# Fitting a nanobody to an anti-sigma factor antagonist

How can a binder cover a patch of oily side chains while also satisfying the polar and charged groups scattered around it? That is the problem posed by this largely helical site on a bacterial anti-sigma factor antagonist. Burying nonpolar surface generally helps two proteins associate, but gaps, crowding and polar groups left without partners all carry a cost.

Target sequence: MEIRRSDEGTQVTLSVKGEIEVYSLPEFSRQVEALLDGPATVVLDLEALDYIDSSGLGFLVTLHERMERQGQRLILANLRSHVTRVFKITRLDQILDIRSGNEASTGA

Starting binder, a nanobody (VHH) of 123 residues: QVQLQESGGGLVQAGGSLRLSCTASGRDSLILTMGWFRQAPGKEREFVATVLWFKDSTDYADSVKGRFTISRDNAKNTVYLQMNSLKPEDTAVYYCAASSLVYARRVEEYDYWGQGTQVTVSS

In silico complex, binder last:
């Protein structure tokens, strides 16, 4: 798993390549948790995300709740279609802020 | 493609305790909630307890609050139901269940079911 950070004003974007799952989750968690109580908006650019398991999904739910409590916004952008299906099956698309590439760009 | 196997059922005197275990196996990365249900003879399957698989967020039926505790051990892929102060009314087949939904409480929200384990509480 590879993560790249980009800062733009009050927004930080993390571009994630590979998989978010039980073995990669510690590294992913460490980098995302460093942004708690920091930027107003955290965008996860998931265009290069190939796979996510229940551990990764659970982490994103917990992260969303923690960021909401701190007045921060979490956005998941550019999900591939097969990964988007996972969020729909679990109905996490009704909880998390998920956007297409065009929506994420225009929403800034 | 998740298989659930319960254990720990049996016969116990009123006021006694039992601990049920449910081990999950198989390859389904989408389980987010684990729960326990029960079915007494001639009755519908009813909700007992639930826990999120990724955090200690639990809920209980009113009839078991304060007596039953659900817990999880993710390293062993196991969920437990500690049943204390058992009453004859707790006599039922207890089922472990798993769901891909968070906050699942209704029978129809659970995708996977164990075979059940009998709990009998004698007066």
């Amino acid at each position: 798993m590879e993560i790249r950070r980009s800062d733009e004003g009050t927004q930080v974007t993390l571009s994630v390549k590979g998989e978010i799952e039980v073995y990669s989750l510690p590294e992913f968690s460490r980098q995302v948790e460093a942004l708690l109580d920091g930027p107003a908006t955290v965008v996860l650019d998931l265009e290069a995300l190939d796979y996510i398991d229940s551990s990764g999904l659970g982490f994103l739910v917990t992260l969303h709740e923690r960021m909401e409590r701190q007045g921060q916004r979490l956005i998941l952008a550019n999900l591939r279609s097969h990964v988007t299906r996972v969020f729909k099956i679990t109905r996490l698309d009704q909880i998390l802020d998920i956007r297409s590439g065009n929506e994420a760009s225009t929403g800034a | 493609q998740v298989q659930l196997q319960e254990s720990g059922g049996g016969l116990v005197q009123a006021g006694g305790s039992l601990r049920l275990s449910c081990t999950a196996s198989g390859r389904d990365s989408l389980i987010l909630t684990m729960g326990w249900f029960r079915q007494a003879p001639g009755k519908e399957r009813e909700f007992v307890a639930t826990v999120l698989w990724f955090k200690d967020s639990t809920d209980y039926a009113d009839s078991v609050k304060g007596r039953f505790t659900i817990s999880r051990d993710n390293a062993k892929n196991t969920v437990y139901l500690q049943m204390n102060s058992l009453k004859p009314e707790d006599t039922a087949v207890y089922y472990c269940a798993a769901s891909s939904l968070v906050y699942a409480r209704r029978v129809e929200e659970y995708d996977y079911w164990g075979q059940g384990t009998q709990v009998t509480v004698s007066s």

All the complexes here are computer models, and the binding outcomes are predicted from them rather than measured. Residues are numbered sequentially along each chain, not by an antibody scheme.

At the start, all three binding loops reach the target. In CDR1, binder S29 touches target D53 and hydrogen bonds to target S54, binder L30 rests against target V86, I89 and T90, and binder L32 meets target S54 and T90. In CDR2, binder F54 covers target G58 and V61, while binder K55 forms a salt bridge with target E65. In CDR3, binder L101 lies along target T90 and R91, and binder Y103 hydrogen bonds to target E65.

Each design makes one or more changes to the running best, initially this starting nanobody, and is compared with it.

## K55→H

Can histidine stand in for the lysine in CDR2? K55→H greatly reduces predicted binding. The lysine pairs with target E65, whereas the variant has no reliable docked arrangement. Histidine is shorter and mostly uncharged at neutral pH, so it probably cannot maintain that salt bridge. K55 stays.

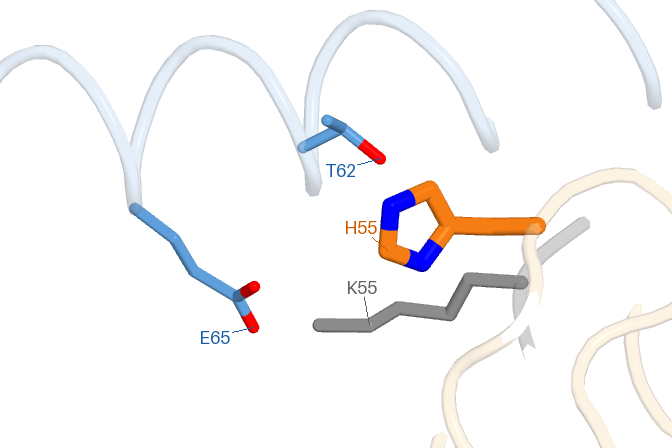
K55→H near target T62 and E65, with the old side chain in gray, the new one in orange and target residues in blue. Here and below, any dashes link polar atoms that lie close in one sampled model; only those that persist from model to model count as bonds in the text.

## L32→F

What does an aromatic ring do at position 32 in CDR1? With L32→F, the design scores far below the running best. The leucine fits against target S54 and T90, but the phenylalanine version cannot be placed with confidence. Both side chains are hydrophobic, which suggests that the larger, rigid ring is the wrong shape for this space.

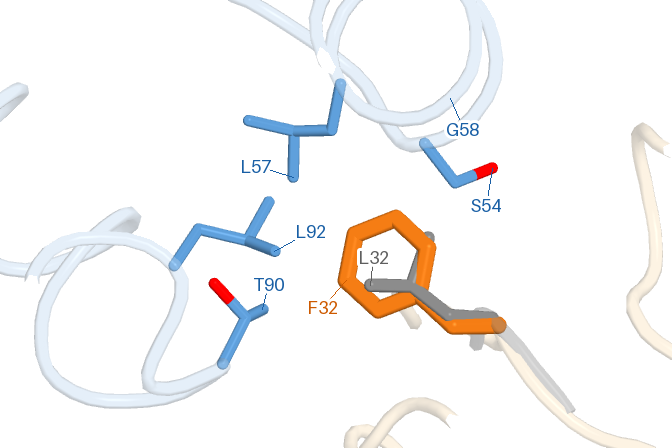
L32→F overlaid on the earlier design's pose, beside target S54, L57, G58, T90 and L92.

## F54→L

How does leucine compare with phenylalanine in CDR2? F54→L brings a large predicted loss and leaves the binding mode uncertain. The original ring lies over target G58 and V61. Because glycine has no side chain, it leaves a flat stretch of helix that a ring may cover better than a branched leucine can.

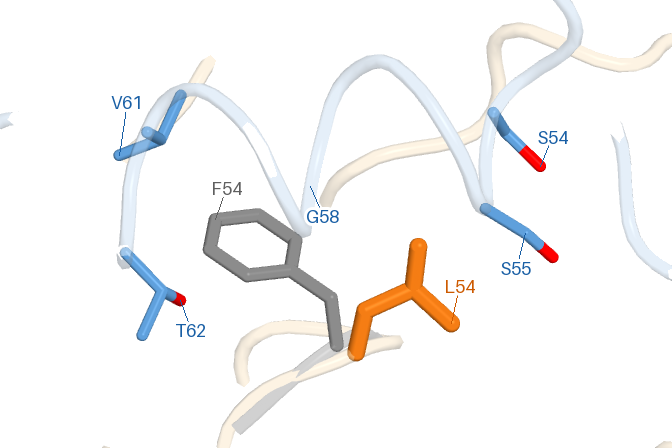
F54→L laid onto the earlier design's pose, with target G58, V61 and T62 among the residues drawn.

## L30→I + S100→A

What follows from changing CDR1 and CDR3 together? L30→I + S100→A improves predicted binding and becomes the running best.

Binder I30 keeps the leucine's contacts with target V86 and T90, gives up I89, and reaches D53 and L57. Binder A100, like the serine before it, only grazes target I89 and T90. Nearby, binder S29 loses its contact with target D53 and its backbone-to-backbone hydrogen bond with target S54, while the backbone of binder I31 gains a hydrogen bond to S54. CDR1 may be settling more comfortably against the nonpolar surface, but neither change is tested alone, so the gain belongs to the pair.

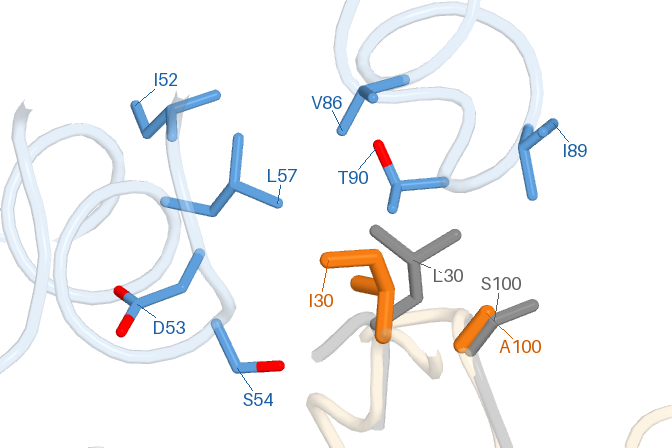
L30→I + S100→A, with target D53, S54, L57, V86, I89 and T90 nearby.

## I31→V

Does it matter if position 31 in CDR1 loses one carbon? I31→V gives a predicted gain and is carried forward. Isoleucine and valine make the same backbone hydrogen bond to target S54, so the contacts do not explain the difference. The smaller side chain may simply be easier for the loop to accommodate.

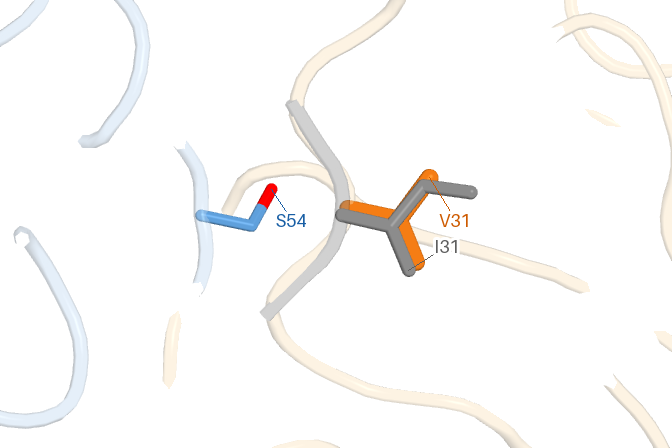
I31→V beside target S54.

## V31→F

And with phenylalanine at the same position? V31→F reduces predicted binding. The backbone hydrogen bond to target S54 survives, but over in CDR3, binder V102 loses its contact with target L92. Extra bulk may shift how the loops sit, a reading consistent with valine scoring above both isoleucine and phenylalanine. V31 remains.

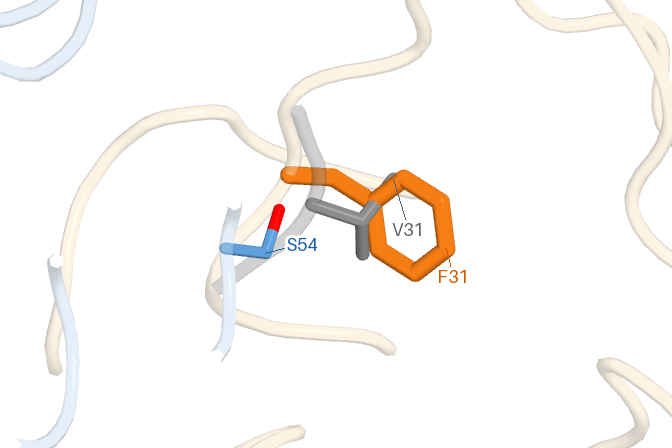
V31→F next to target S54.

## F54→I

How does isoleucine fare in place of the CDR2 ring? F54→I scores far below the running best. Where phenylalanine covers target G58 and V61, the variant yields no dependable model of the interface. Together with the leucine result, this suggests that hydrophobicity alone is insufficient and that a broad, flat side chain matters.

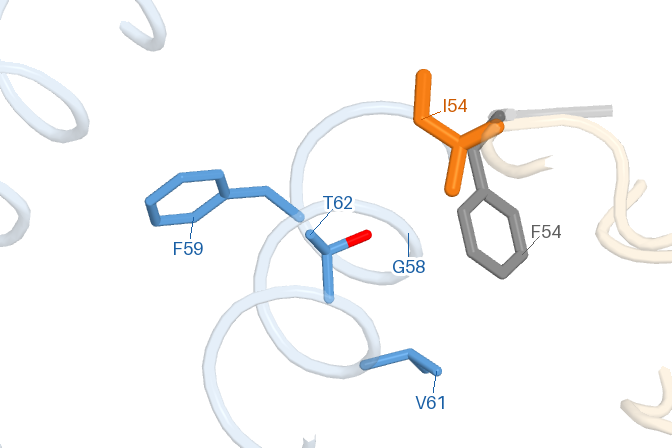
F54→I near target G58, F59, V61 and T62.

## S29→K + L32→I

What happens when CDR1 receives both a positive charge and a differently branched side chain? S29→K + L32→I sharply reduces predicted binding, and the pose becomes uncertain. In the running best, binder S29 only brushes target S54, while binder L32 nestles among target S54, T90 and L92. Isoleucine branches closer to the backbone and might spoil that fit, but the long lysine could also be responsible.

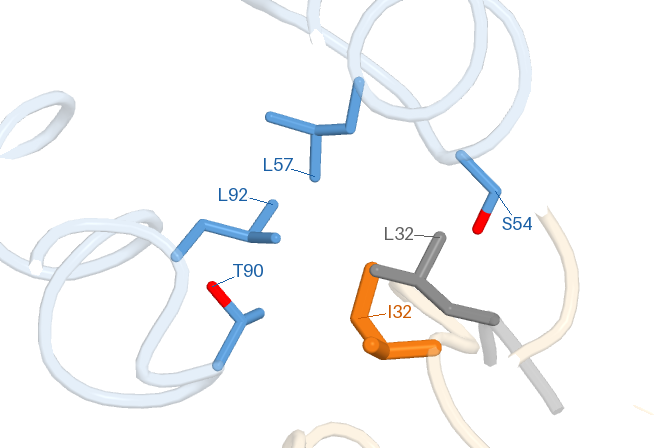
L32→I, one change of the pair, beside target S54, L57, T90 and L92.

## F54→Y

What if position 54 keeps its ring and adds a hydroxyl? F54→Y produces a large predicted loss. The tyrosine still touches target G58 but no longer V61, and binder V102 loses contact with target L92. The polar tip may displace the ring from its nonpolar seat. Across all three substitutions, the inference is that this position needs both a flat ring and a wholly nonpolar side chain.

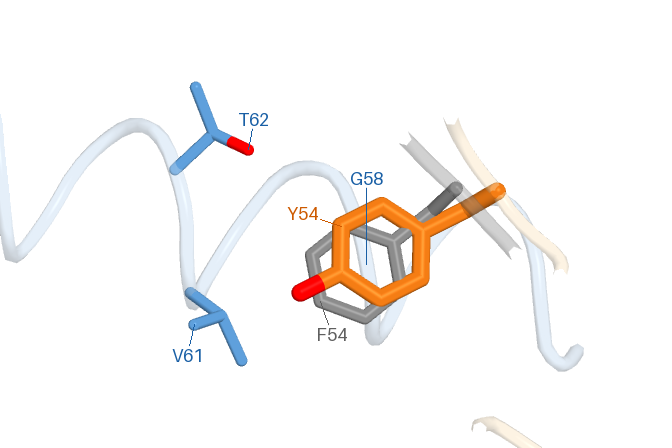
F54→Y with target G58, V61 and T62.

## L32→Q

How does a polar side chain behave at position 32? Predicted binding is much reduced by L32→Q, with no convincing bound arrangement. Glutamine is roughly leucine's size, but it would bring an amide to the spot between target S54, T90 and L92, where it may lack hydrogen-bond partners. Alongside the phenylalanine result, this points to a need for both the right shape and nonpolar character.

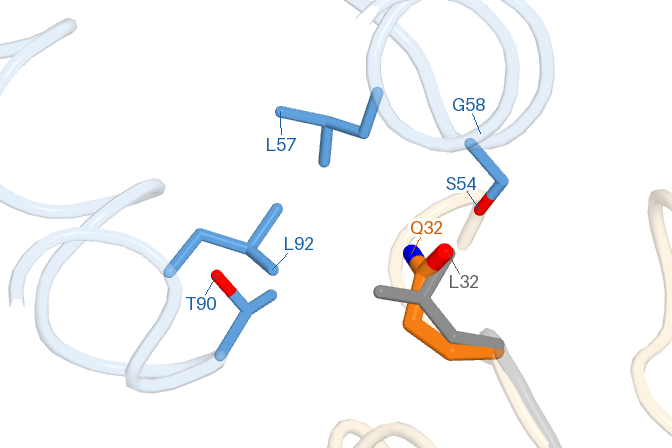
L32→Q superimposed on the earlier design's pose, among target S54, L57, G58, T90 and L92.

## L101→M

What does methionine do at position 101 in CDR3? L101→M scores above the running best and replaces it. Leucine touches target T90 and R91, while methionine keeps only R91. Its neighbor, binder V102, gains a backbone-to-backbone hydrogen bond with target T90 and a contact with R91. The flexible, unbranched methionine plausibly lets the loop settle close enough for the backbones to pair, so a residue can help even as it gives up a contact of its own.

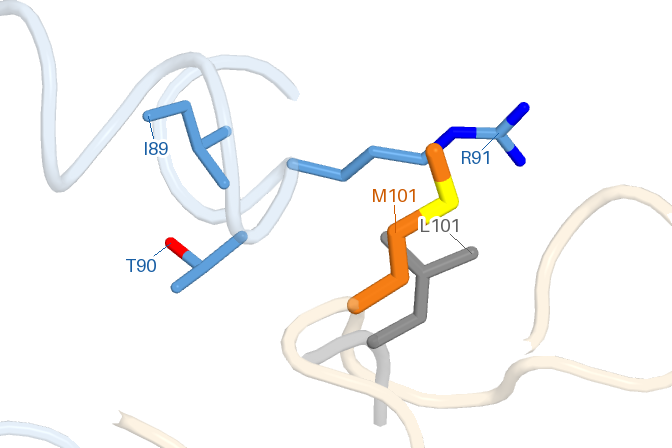
L101→M near target I89, T90 and R91.

## I30→G + Y103→P + R106→F

How does the nanobody respond to glycine in CDR1 plus proline and phenylalanine in CDR3? I30→G + Y103→P + R106→F causes a large predicted loss, with no trustworthy pose.

In the running best, binder I30 contacts target L57 and V86, binder Y103 now leans on target I95, and binder R106 sits near the like-charged target R91. Removing that charge could ease repulsion, but glycine strips away a hydrophobic side chain, and proline both removes a ring and constrains the backbone. Their separate effects cannot be untangled.

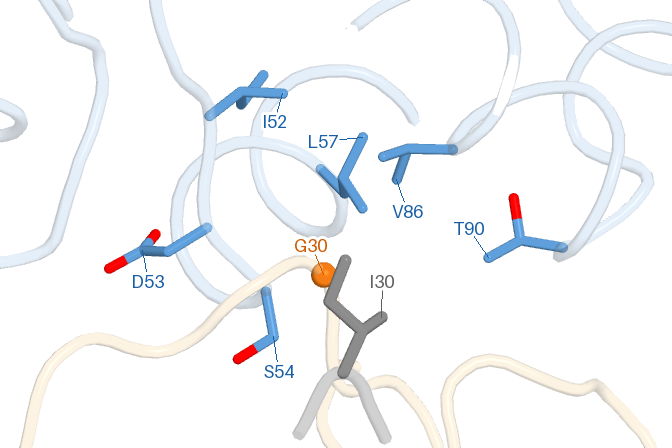
I30→G, one of the three changes, with target residues including L57, V86 and T90.

## R106→T + D111→A

What is the effect of removing two charges from CDR3? R106→T + D111→A leaves predicted binding essentially unchanged, and the running best stays as it is. Binder T106 has no stable target contact, so the close approach of like charges at target R91 disappears. Position 111 has no lasting contact before or after, and binder V102 gains one with target I95. Either these apparent benefits are minor or something else offsets them.

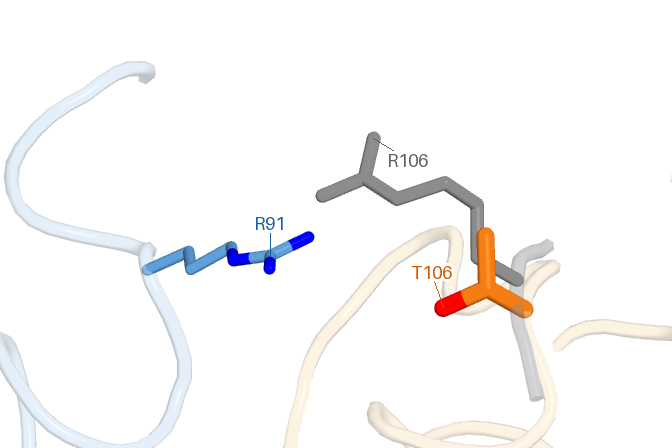
R106→T, one change of the pair, beside target R91.

## W53→T + Y110→F + D111→A

What about three positions that make no sustained contact with the target? W53→T + Y110→F + D111→A improves predicted binding, and all three are carried forward. Binder T53 in CDR2 and binder F110 and A111 in CDR3 remain without such contacts, so the interface offers no direct explanation. An effect on loop shape is possible. D111→A also appears in the preceding neutral pair, but no design isolates any of the three.

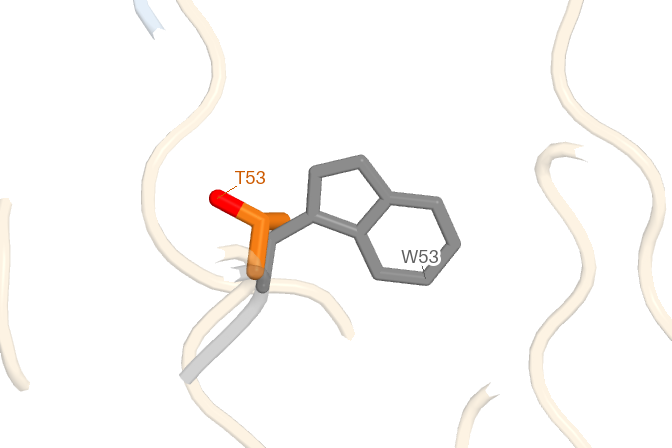
W53→T, with no target residue close enough to be drawn.

## L32→G + Y103→W

What comes of shrinking a CDR1 side chain while enlarging one in CDR3? L32→G + Y103→W scores far below the running best, and its placement on the target is unresolved. Glycine cannot fill the space that binder L32 occupies among target S54, T90 and L92, and tryptophan may be too bulky where binder Y103 meets target I95. The result fits the other losses at position 32, though either change could contribute.

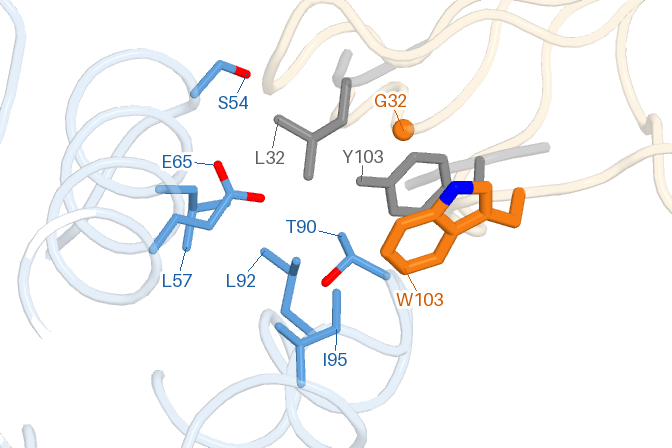
L32→G + Y103→W, with target S54, L57, E65, T90, L92 and I95.

## K55→L

Can a nonpolar side chain serve at position 55? K55→L gives a predicted loss. The salt bridge with target E65 gives way to a glancing contact, since leucine cannot pair with a carboxylate. Both this result and the histidine one suggest that lysine's positive charge matters, though the contacts do not show why histidine fares worse.

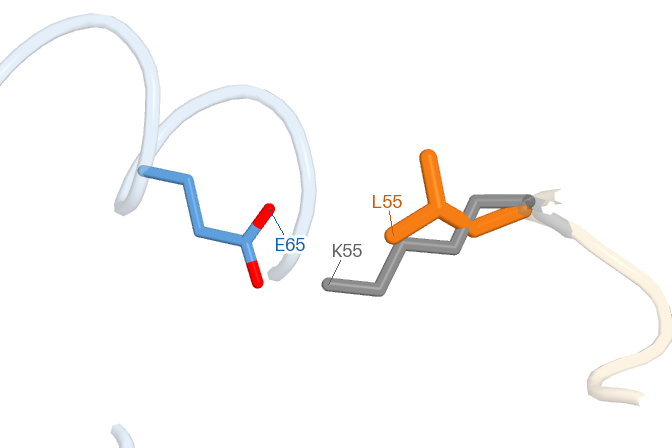
K55→L beside target E65.

## The resulting nanobody

The overall best carries L30→I + I31→V + W53→T + S100→A + L101→M + Y110→F + D111→A. It scores far above the starting design in predicted binding, and its interface is modeled with confidence.

Final sequence: QVQLQESGGGLVQAGGSLRLSCTASGRDSIVLTMGWFRQAPGKEREFVATVLTFKDSTDYADSVKGRFTISRDNAKNTVYLQMNSLKPEDTAVYYCAASAMVYARRVEEFAYWGQGTQVTVSS

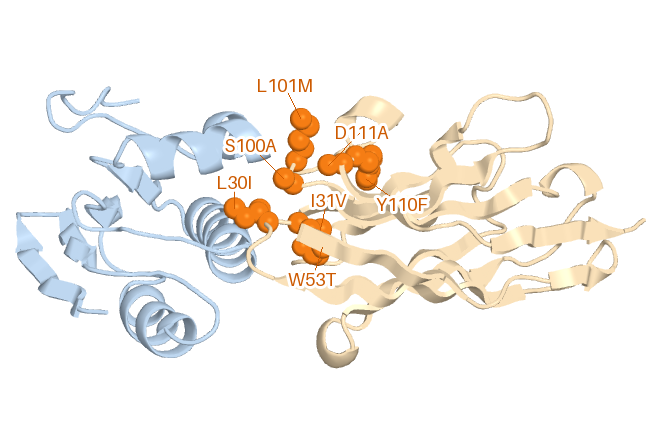
The whole final complex, with the target in pale blue, the binder in pale orange and side chains that differ from the start as orange spheres.

## What this target wants from a binder

The predictions favor closely fitted nonpolar side chains, supported by backbone hydrogen bonds and complementary charges. In CDR1, they favor leucine at 32 against target S54, T90 and L92, and a small valine at 31, whose backbone bonds to target S54. Binder I30 covers target L57 and V86, although its benefit is seen only together with S100→A. In CDR2, they favor phenylalanine at 54 over target G58 and V61, and lysine at 55 opposite target E65.

In CDR3, the models prefer flexible methionine at 101 beside target R91, with binder V102 bonding to the backbone of target T90 and touching R91, L92 and I95. Binder Y103 also contacts target I95, and binder E109 forms a salt bridge with target R91, though the value of these three residues is not tested individually.

The predictions argue against an aromatic or polar replacement at binder position 32, extra bulk at 31, an aliphatic or hydroxyl-bearing side chain at 54, and loss of the positive charge at 55. Positions without direct contacts can still shift predicted binding, but those at 32, 54 and 55 are the ones to preserve first.